Scientist: The target is the RNA-binding S4 domain-containing protein from Thermotogales: MRIDKFLKLSGLIKRRKVSQEMIKAKMVKRNGITLKAGSRISEGDVLEIEFYNKRLKIRVKNLDPKKPEYEVLEETRVWSDSP

The starting binder is a nanobody, numbered sequentially along its chain: QVQLVESGGGLVQPGGSLRLSCAASGSDFDISNMGWYRQAPGKQRELVAHISFNDYINYADSVKGRFTISRDNAKNTVYLQMNSLKPEDTAVYYCNERRRKRGAGGWYPEGRETSWGQGTQVTVSS

Predicted structure:
Amino acid sequence: MRIDKFLKLSGLIKRRKVSQEMIKAKMVKRNGITLKAGSRISEGDVLEIEFYNKRLKIRVKNLDPKKPEYEVLEETRVWSDSP
Amino acid sequence: QVQLVESGGGLVQPGGSLRLSCAASGSDFDISNMGWYRQAPGKQRELVAHISFNDYINYADSVKGRFTISRDNAKNTVYLQMNSLKPEDTAVYYCNERRRKRGAGGWYPEGRETSWGQGTQVTVSS
């Protein structure tokens, strides 16, 4: 399954276009390596996803074509930017 | 260059409603964090509402339950629906955009860019 599709179908990202822009912005890694647009993921993969104010580390549980699932391994708060 | 244009301000009576809009251009809007700030005469600019690119929302305590922030990424626009307006809501309202600066290695936690609109006046008076 493509990473952008996984992010959208899993519910991690509400819109597929947002997931595509995040990947272009290098906000998604697997084992410390930035994923590209069109990267495919497998069950058991450990992903790091950068949100603005937090980072999630997840494991891919399954790649169900309609509702792929994940489990959260870590959630790390990152410093917010000064106003 | 990112440009932010606010609209929808005006004069309303207490208890009234307004909807502010902020149109962004030149932006990676889908991964930008948007906010509304306000500044009354002689006061510091303060946060009113914030919405992340993944729709995490935060409000100032003074506006919770009365104001609603939302975004329309297809129009590169963020909105502030203001209900039950009070005279203390009188201020210039500013749109703010923040986005992560990208580097060769990806994540760049110190590198963010910030843009401000020119503001729209909201006056709540009898």

Colleague: All structures and effects here are computed from a model's assessment of the interface, not measured.

Scientist: Suppose we change the binder's W to F at position 107, in CDR3. Is that an upgrade?

Colleague: No, a predicted downgrade, so the parent stays. W107 hydrogen-bonds to the target's K26 backbone and lies against M27, K29, E48, E50 and R55. With F, the binder cannot be placed reliably.

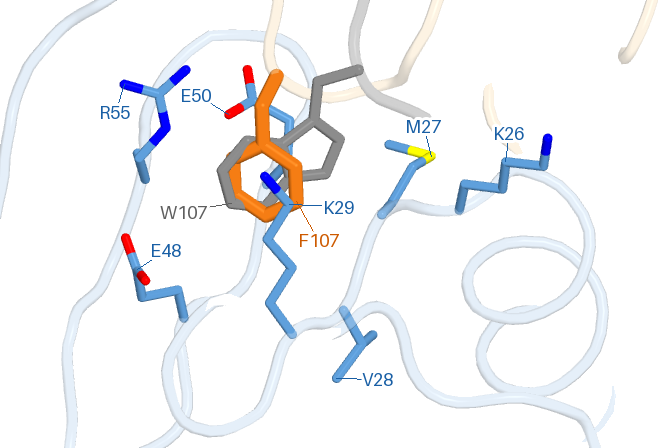
W to F at position 107, old side chain gray and new orange, with target residues including K26, M27 and E50 in blue. Only one of the repeated predictions is pictured each time, with dashes for its possible hydrogen bonds; the description keeps to bonds found in a majority of the models.

Scientist: With Y to T at position 108, does the candidate hold on as well?

Colleague: Yes, even better in the model, and it becomes the parent. Y108 has no stable contact, while T108 grazes target W79. Neighboring W107 gains a backbone hydrogen bond to target R55, so the smaller residue may help CDR3 settle.

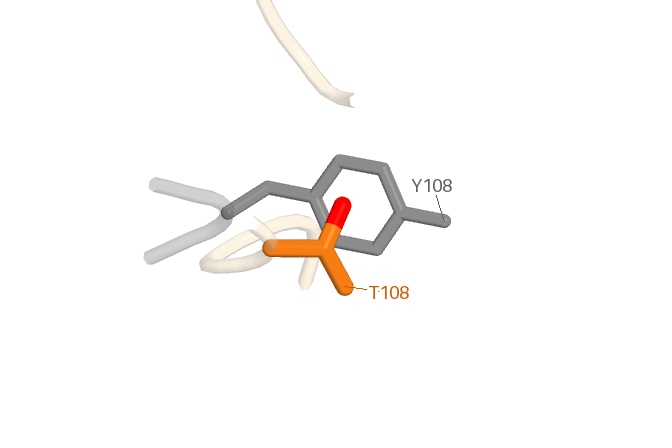
Y to T at position 108, with the old binder overlaid on the new pose.

Scientist: Do R to S at position 99, W to F at position 107 and R to Y at position 112 together cost any binding?

Colleague: No, predicted binding improves, and all three CDR3 mutations carry forward. Position 99 makes no lasting contact either way. F107 loses the hydrogen bonds to target K26 and R55, but keeps the packing, adds V28 and bonds through its backbone to E50. Position 112 leaves target W79 to hydrogen-bond with E50. F107 fares worse alone in the starting design, so context seems to matter, but no single mutation can take the credit.

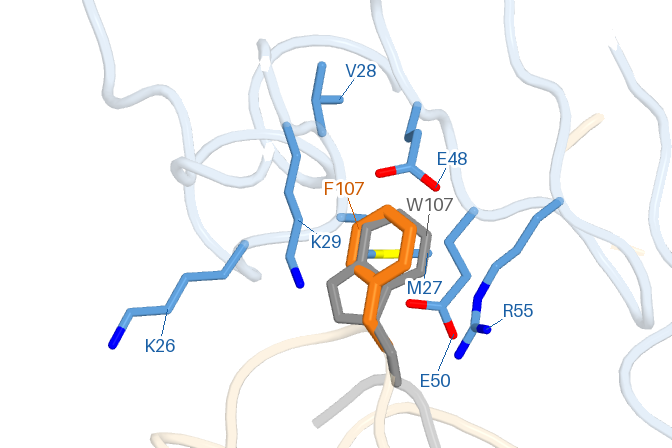
W to F at position 107, beside target M27, V28, E50 and R55.

Scientist: Would N to E at position 54, in CDR2, be an upgrade?

Colleague: Yes, a predicted upgrade, giving a new parent. N54 rests against target F51. E54 keeps that contact, adds target Y52 and hydrogen-bonds to its backbone. The extra length probably brings the carboxylate within reach.

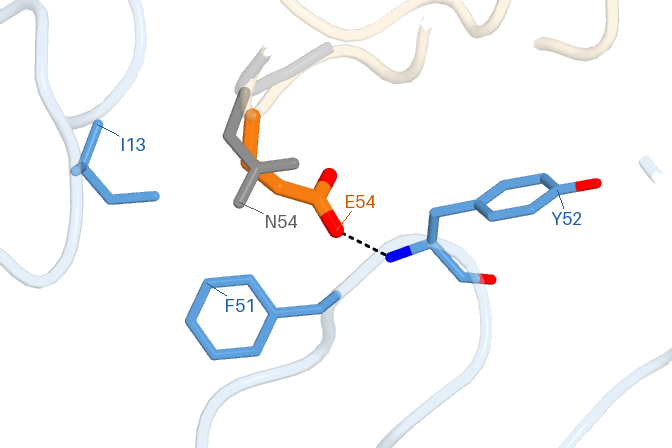
N to E at position 54, near target I13, F51 and Y52.

Scientist: Does the binder hold on as well with S to R at position 52?

Colleague: No, it is expected to hold far less well. In CDR2, S52 sits against target Y52, and the R variant has no trustworthy placement. A long, charged side chain may not fit there.

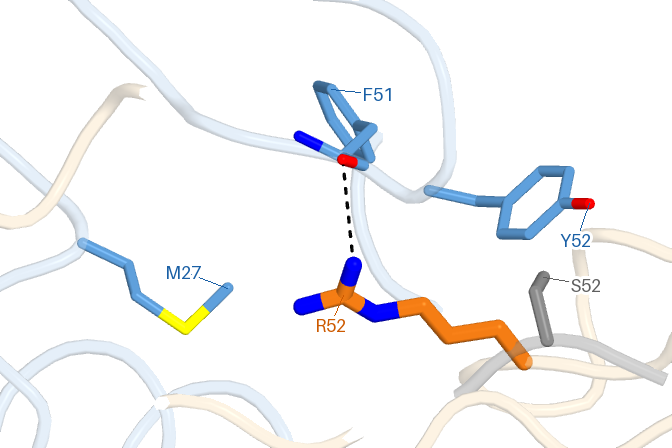
S to R at position 52, near target M27, F51 and Y52.

Scientist: Is there a cost to combining F to D at position 53, N to S at position 58 and F to L at position 107?

Colleague: Yes, a large predicted loss, and the binder shifts. Position 53 leaves the target's hydrophobic M22, M27 and F51 for R15 and V18. Position 58, also in CDR2, picks up target W79. L107 reaches target V78 but retains only E50 and R55 from the old patch. Losing the aromatic rings plausibly hurts, though the effects cannot be separated.

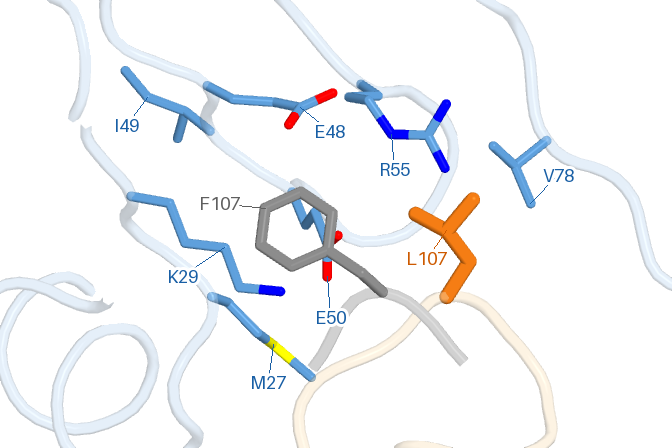
F to L at position 107, with target M27, E50, R55 and V78.

Scientist: Suppose we try D to F at position 28, in CDR1. An upgrade?

Colleague: No, a steep computed downgrade. D28 touches target E21 despite their shared negative charge, while F28 finds no stable partner. Binder F107 also loses its bond to target E50. Any relief from repulsion apparently fails to compensate.

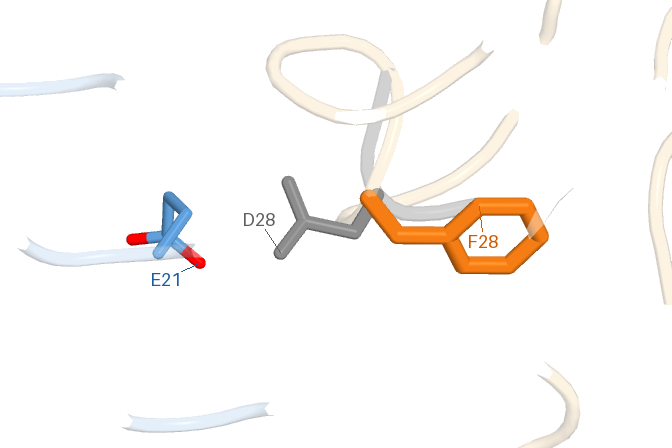
D to F at position 28, with target E21.

Scientist: Does the grip hold with G to M at position 106?

Colleague: No, the modelled grip weakens. This CDR3 glycine bonds backbone to backbone with target A25 and K26. M106 instead leans on target K29, E50 and R55, and F107 loses target M27. Methionine may be competing for its neighbor's surface.

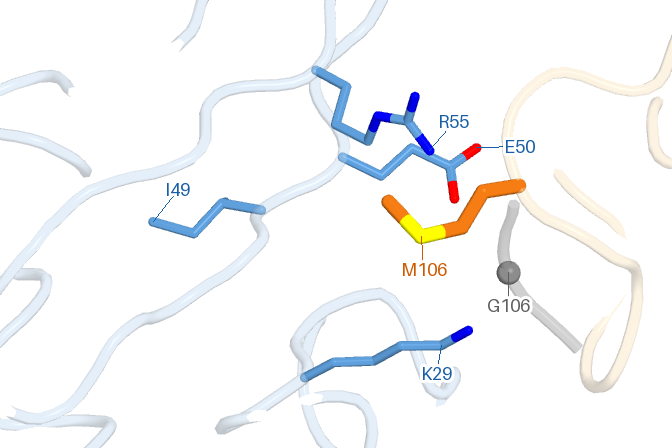
G to M at position 106, old binder overlaid on the new pose, with target K29, E50 and R55.

Scientist: Do D to A at position 28, F to I at position 53 and A to P at position 104 cost anything?

Colleague: Yes, predicted binding falls sharply. In the parent, D28 meets target E21, F53 covers the hydrophobic patch, and A104 in CDR3 brushes target A25. The candidate has no dependable pose, so contacts cannot assign blame.

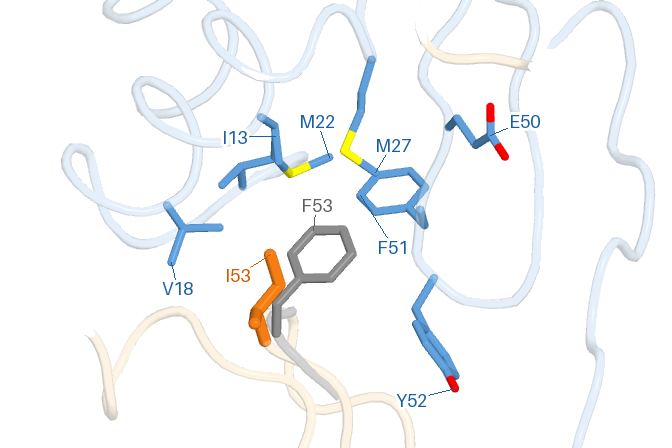
F to I at position 53, with target M22, M27 and F51.

Scientist: Would F to I at position 53 alone be an upgrade?

Colleague: No, a large predicted downgrade, again without a reliable pose. This mutation is therefore damaging by itself. Isoleucine is hydrophobic too, which suggests that target M22, M27 and F51 favor the reach and flat face of a ring.

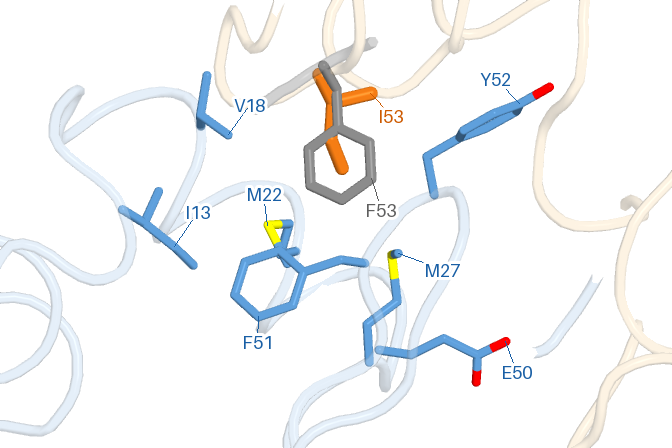
F to I at position 53, amid target V18, M22, M27 and F51.

Scientist: With G to D at position 106, does the candidate hold on as well?

Colleague: No, far less well in the prediction. The backbone bonds to target A25 and K26 disappear, D106 finds no steady replacement, and F107 loses its bond to target E50. Since M and D both lose ground, the loop may need glycine's small size or flexibility.

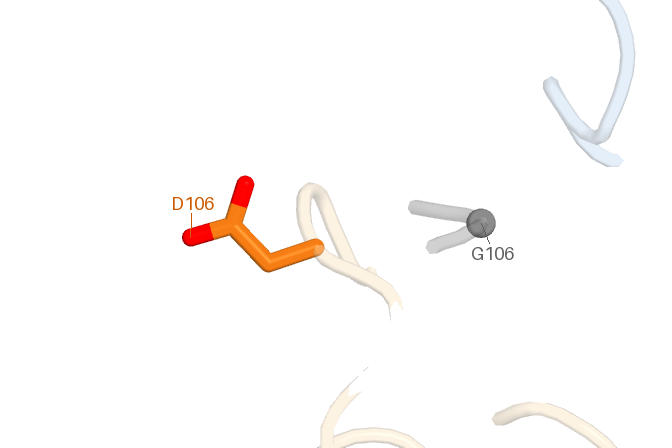
G to D at position 106, with the old binder overlaid on the new pose.

Scientist: Does P to F at position 109, in CDR3, cost any binding?

Colleague: Yes, the computed loss is large. P109 skims target W79, whereas F109 lies against V78. Binder R100 and F107 lose target M27 and V28 respectively, although R98 gains a salt bridge to target D81. Proline's rigidity may keep the loop in shape.

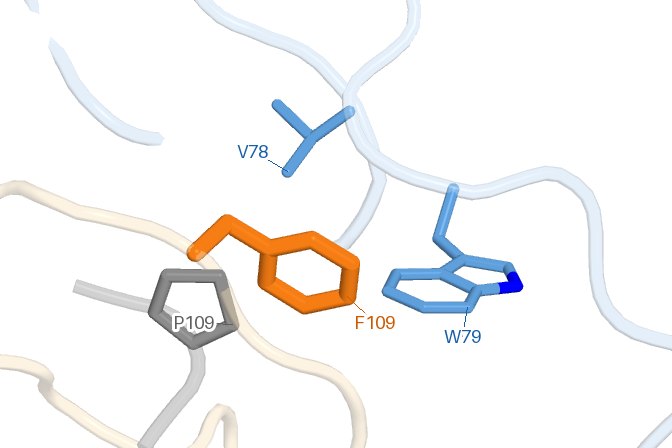
P to F at position 109, with target V78 and W79.

Scientist: Suppose we combine F to S at position 53, F to Y at position 107 and T to P at position 108. An upgrade?

Colleague: No, a major predicted downgrade, with the binder repositioned. S53 trades the hydrophobic patch for target R15 and V18, as D53 does. Y107 hydrogen-bonds to target E50 but sheds most of the old packing, and position 108 moves from grazing E50 to meeting target Y52 and W79. Both shifted candidates alter positions 53 and 107, hinting that these anchor the binder.

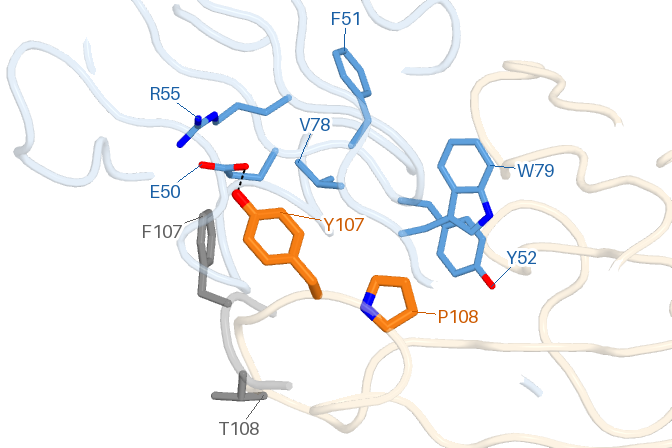
F to Y at position 107 and T to P at position 108, old binder overlaid on the new pose, with target E50, Y52 and W79.

Scientist: Does the binder hold as well with D to S at position 30?

Colleague: No, its predicted hold is weaker. In CDR1, D30 presses against target E21, while S30 only brushes V18 and E21. Binder E54 also loses its packing on target Y52. Lost contact may outweigh the removal of a like charge.

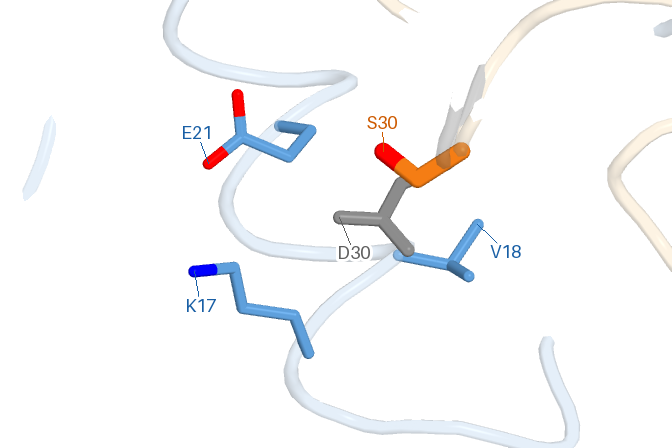
D to S at position 30, near target K17, V18 and E21.

Scientist: Is there a cost to D to K at position 28, H to M at position 50 and S to Y at position 52?

Colleague: Yes, a heavy one in modelled binding. K28 forms no stable contact, despite being opposite in charge to target E21. In CDR2, M50 loses histidine's contacts with target Y52 and P83. The new tyrosine still meets target Y52, but binder E54 loses its bond to that residue's backbone. The individual contributions are unresolved.

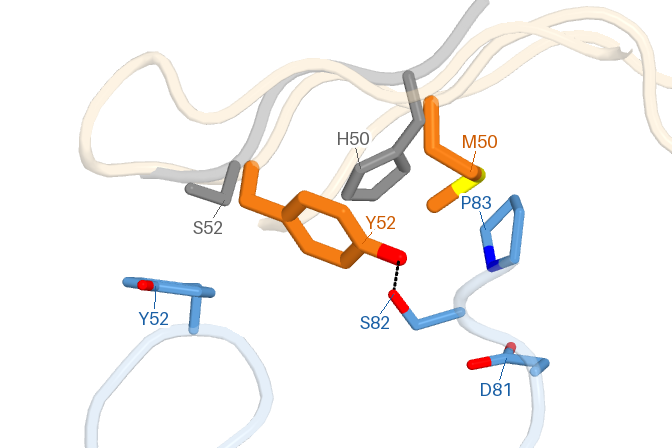
S to Y at position 52 and H to M at position 50, with target Y52 and P83.

Scientist: Would F to N at position 107 be an upgrade?

Colleague: No, a severe predicted downgrade. F107 spreads across the target's M27 to K29, E48 to E50 and R55, while N107 holds none of them steadily. Binder Y112 also loses its bond to target E50. A small polar amide probably cannot replace the ring's broad surface.

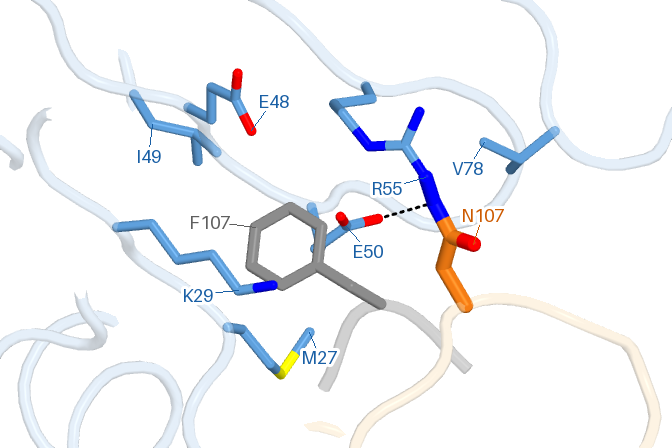
F to N at position 107, with target M27, K29, E50 and R55.

Scientist: Which candidate comes out best?

Colleague: The one carrying E54, S99, F107, T108 and Y112. It is predicted to bind far better than the start, with moderate confidence in its interface: QVQLVESGGGLVQPGGSLRLSCAASGSDFDISNMGWYRQAPGKQRELVAHISFEDYINYADSVKGRFTISRDNAKNTVYLQMNSLKPEDTAVYYCNERSRKRGAGGFTPEGYETSWGQGTQVTVSS

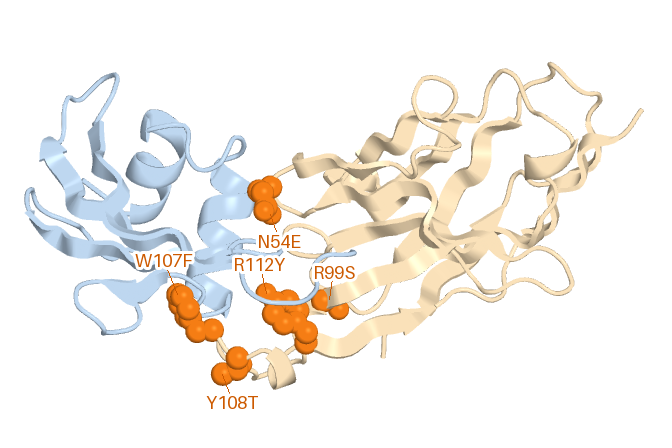
The final complex, target pale blue and binder pale orange, with side chains that differ from the start as orange spheres.

Scientist: What does this target want from a binder?

Colleague: The predictions favor two aromatic anchors: F53 on target M22, M27 and F51, and F107 across the strands around target K29 and E50. In CDR3, they favor glycine at 106, threonine over tyrosine at 108 and proline at 109, with R100 and Y112 as polar partners for target E50. In CDR2, they favor a small residue at 52 and glutamate at 54, reaching the target's Y52 backbone.

They argue against stripping either anchor of its ring, adding bulk at 52 or 106, or replacing D28 and D30 merely because target E21 shares their charge.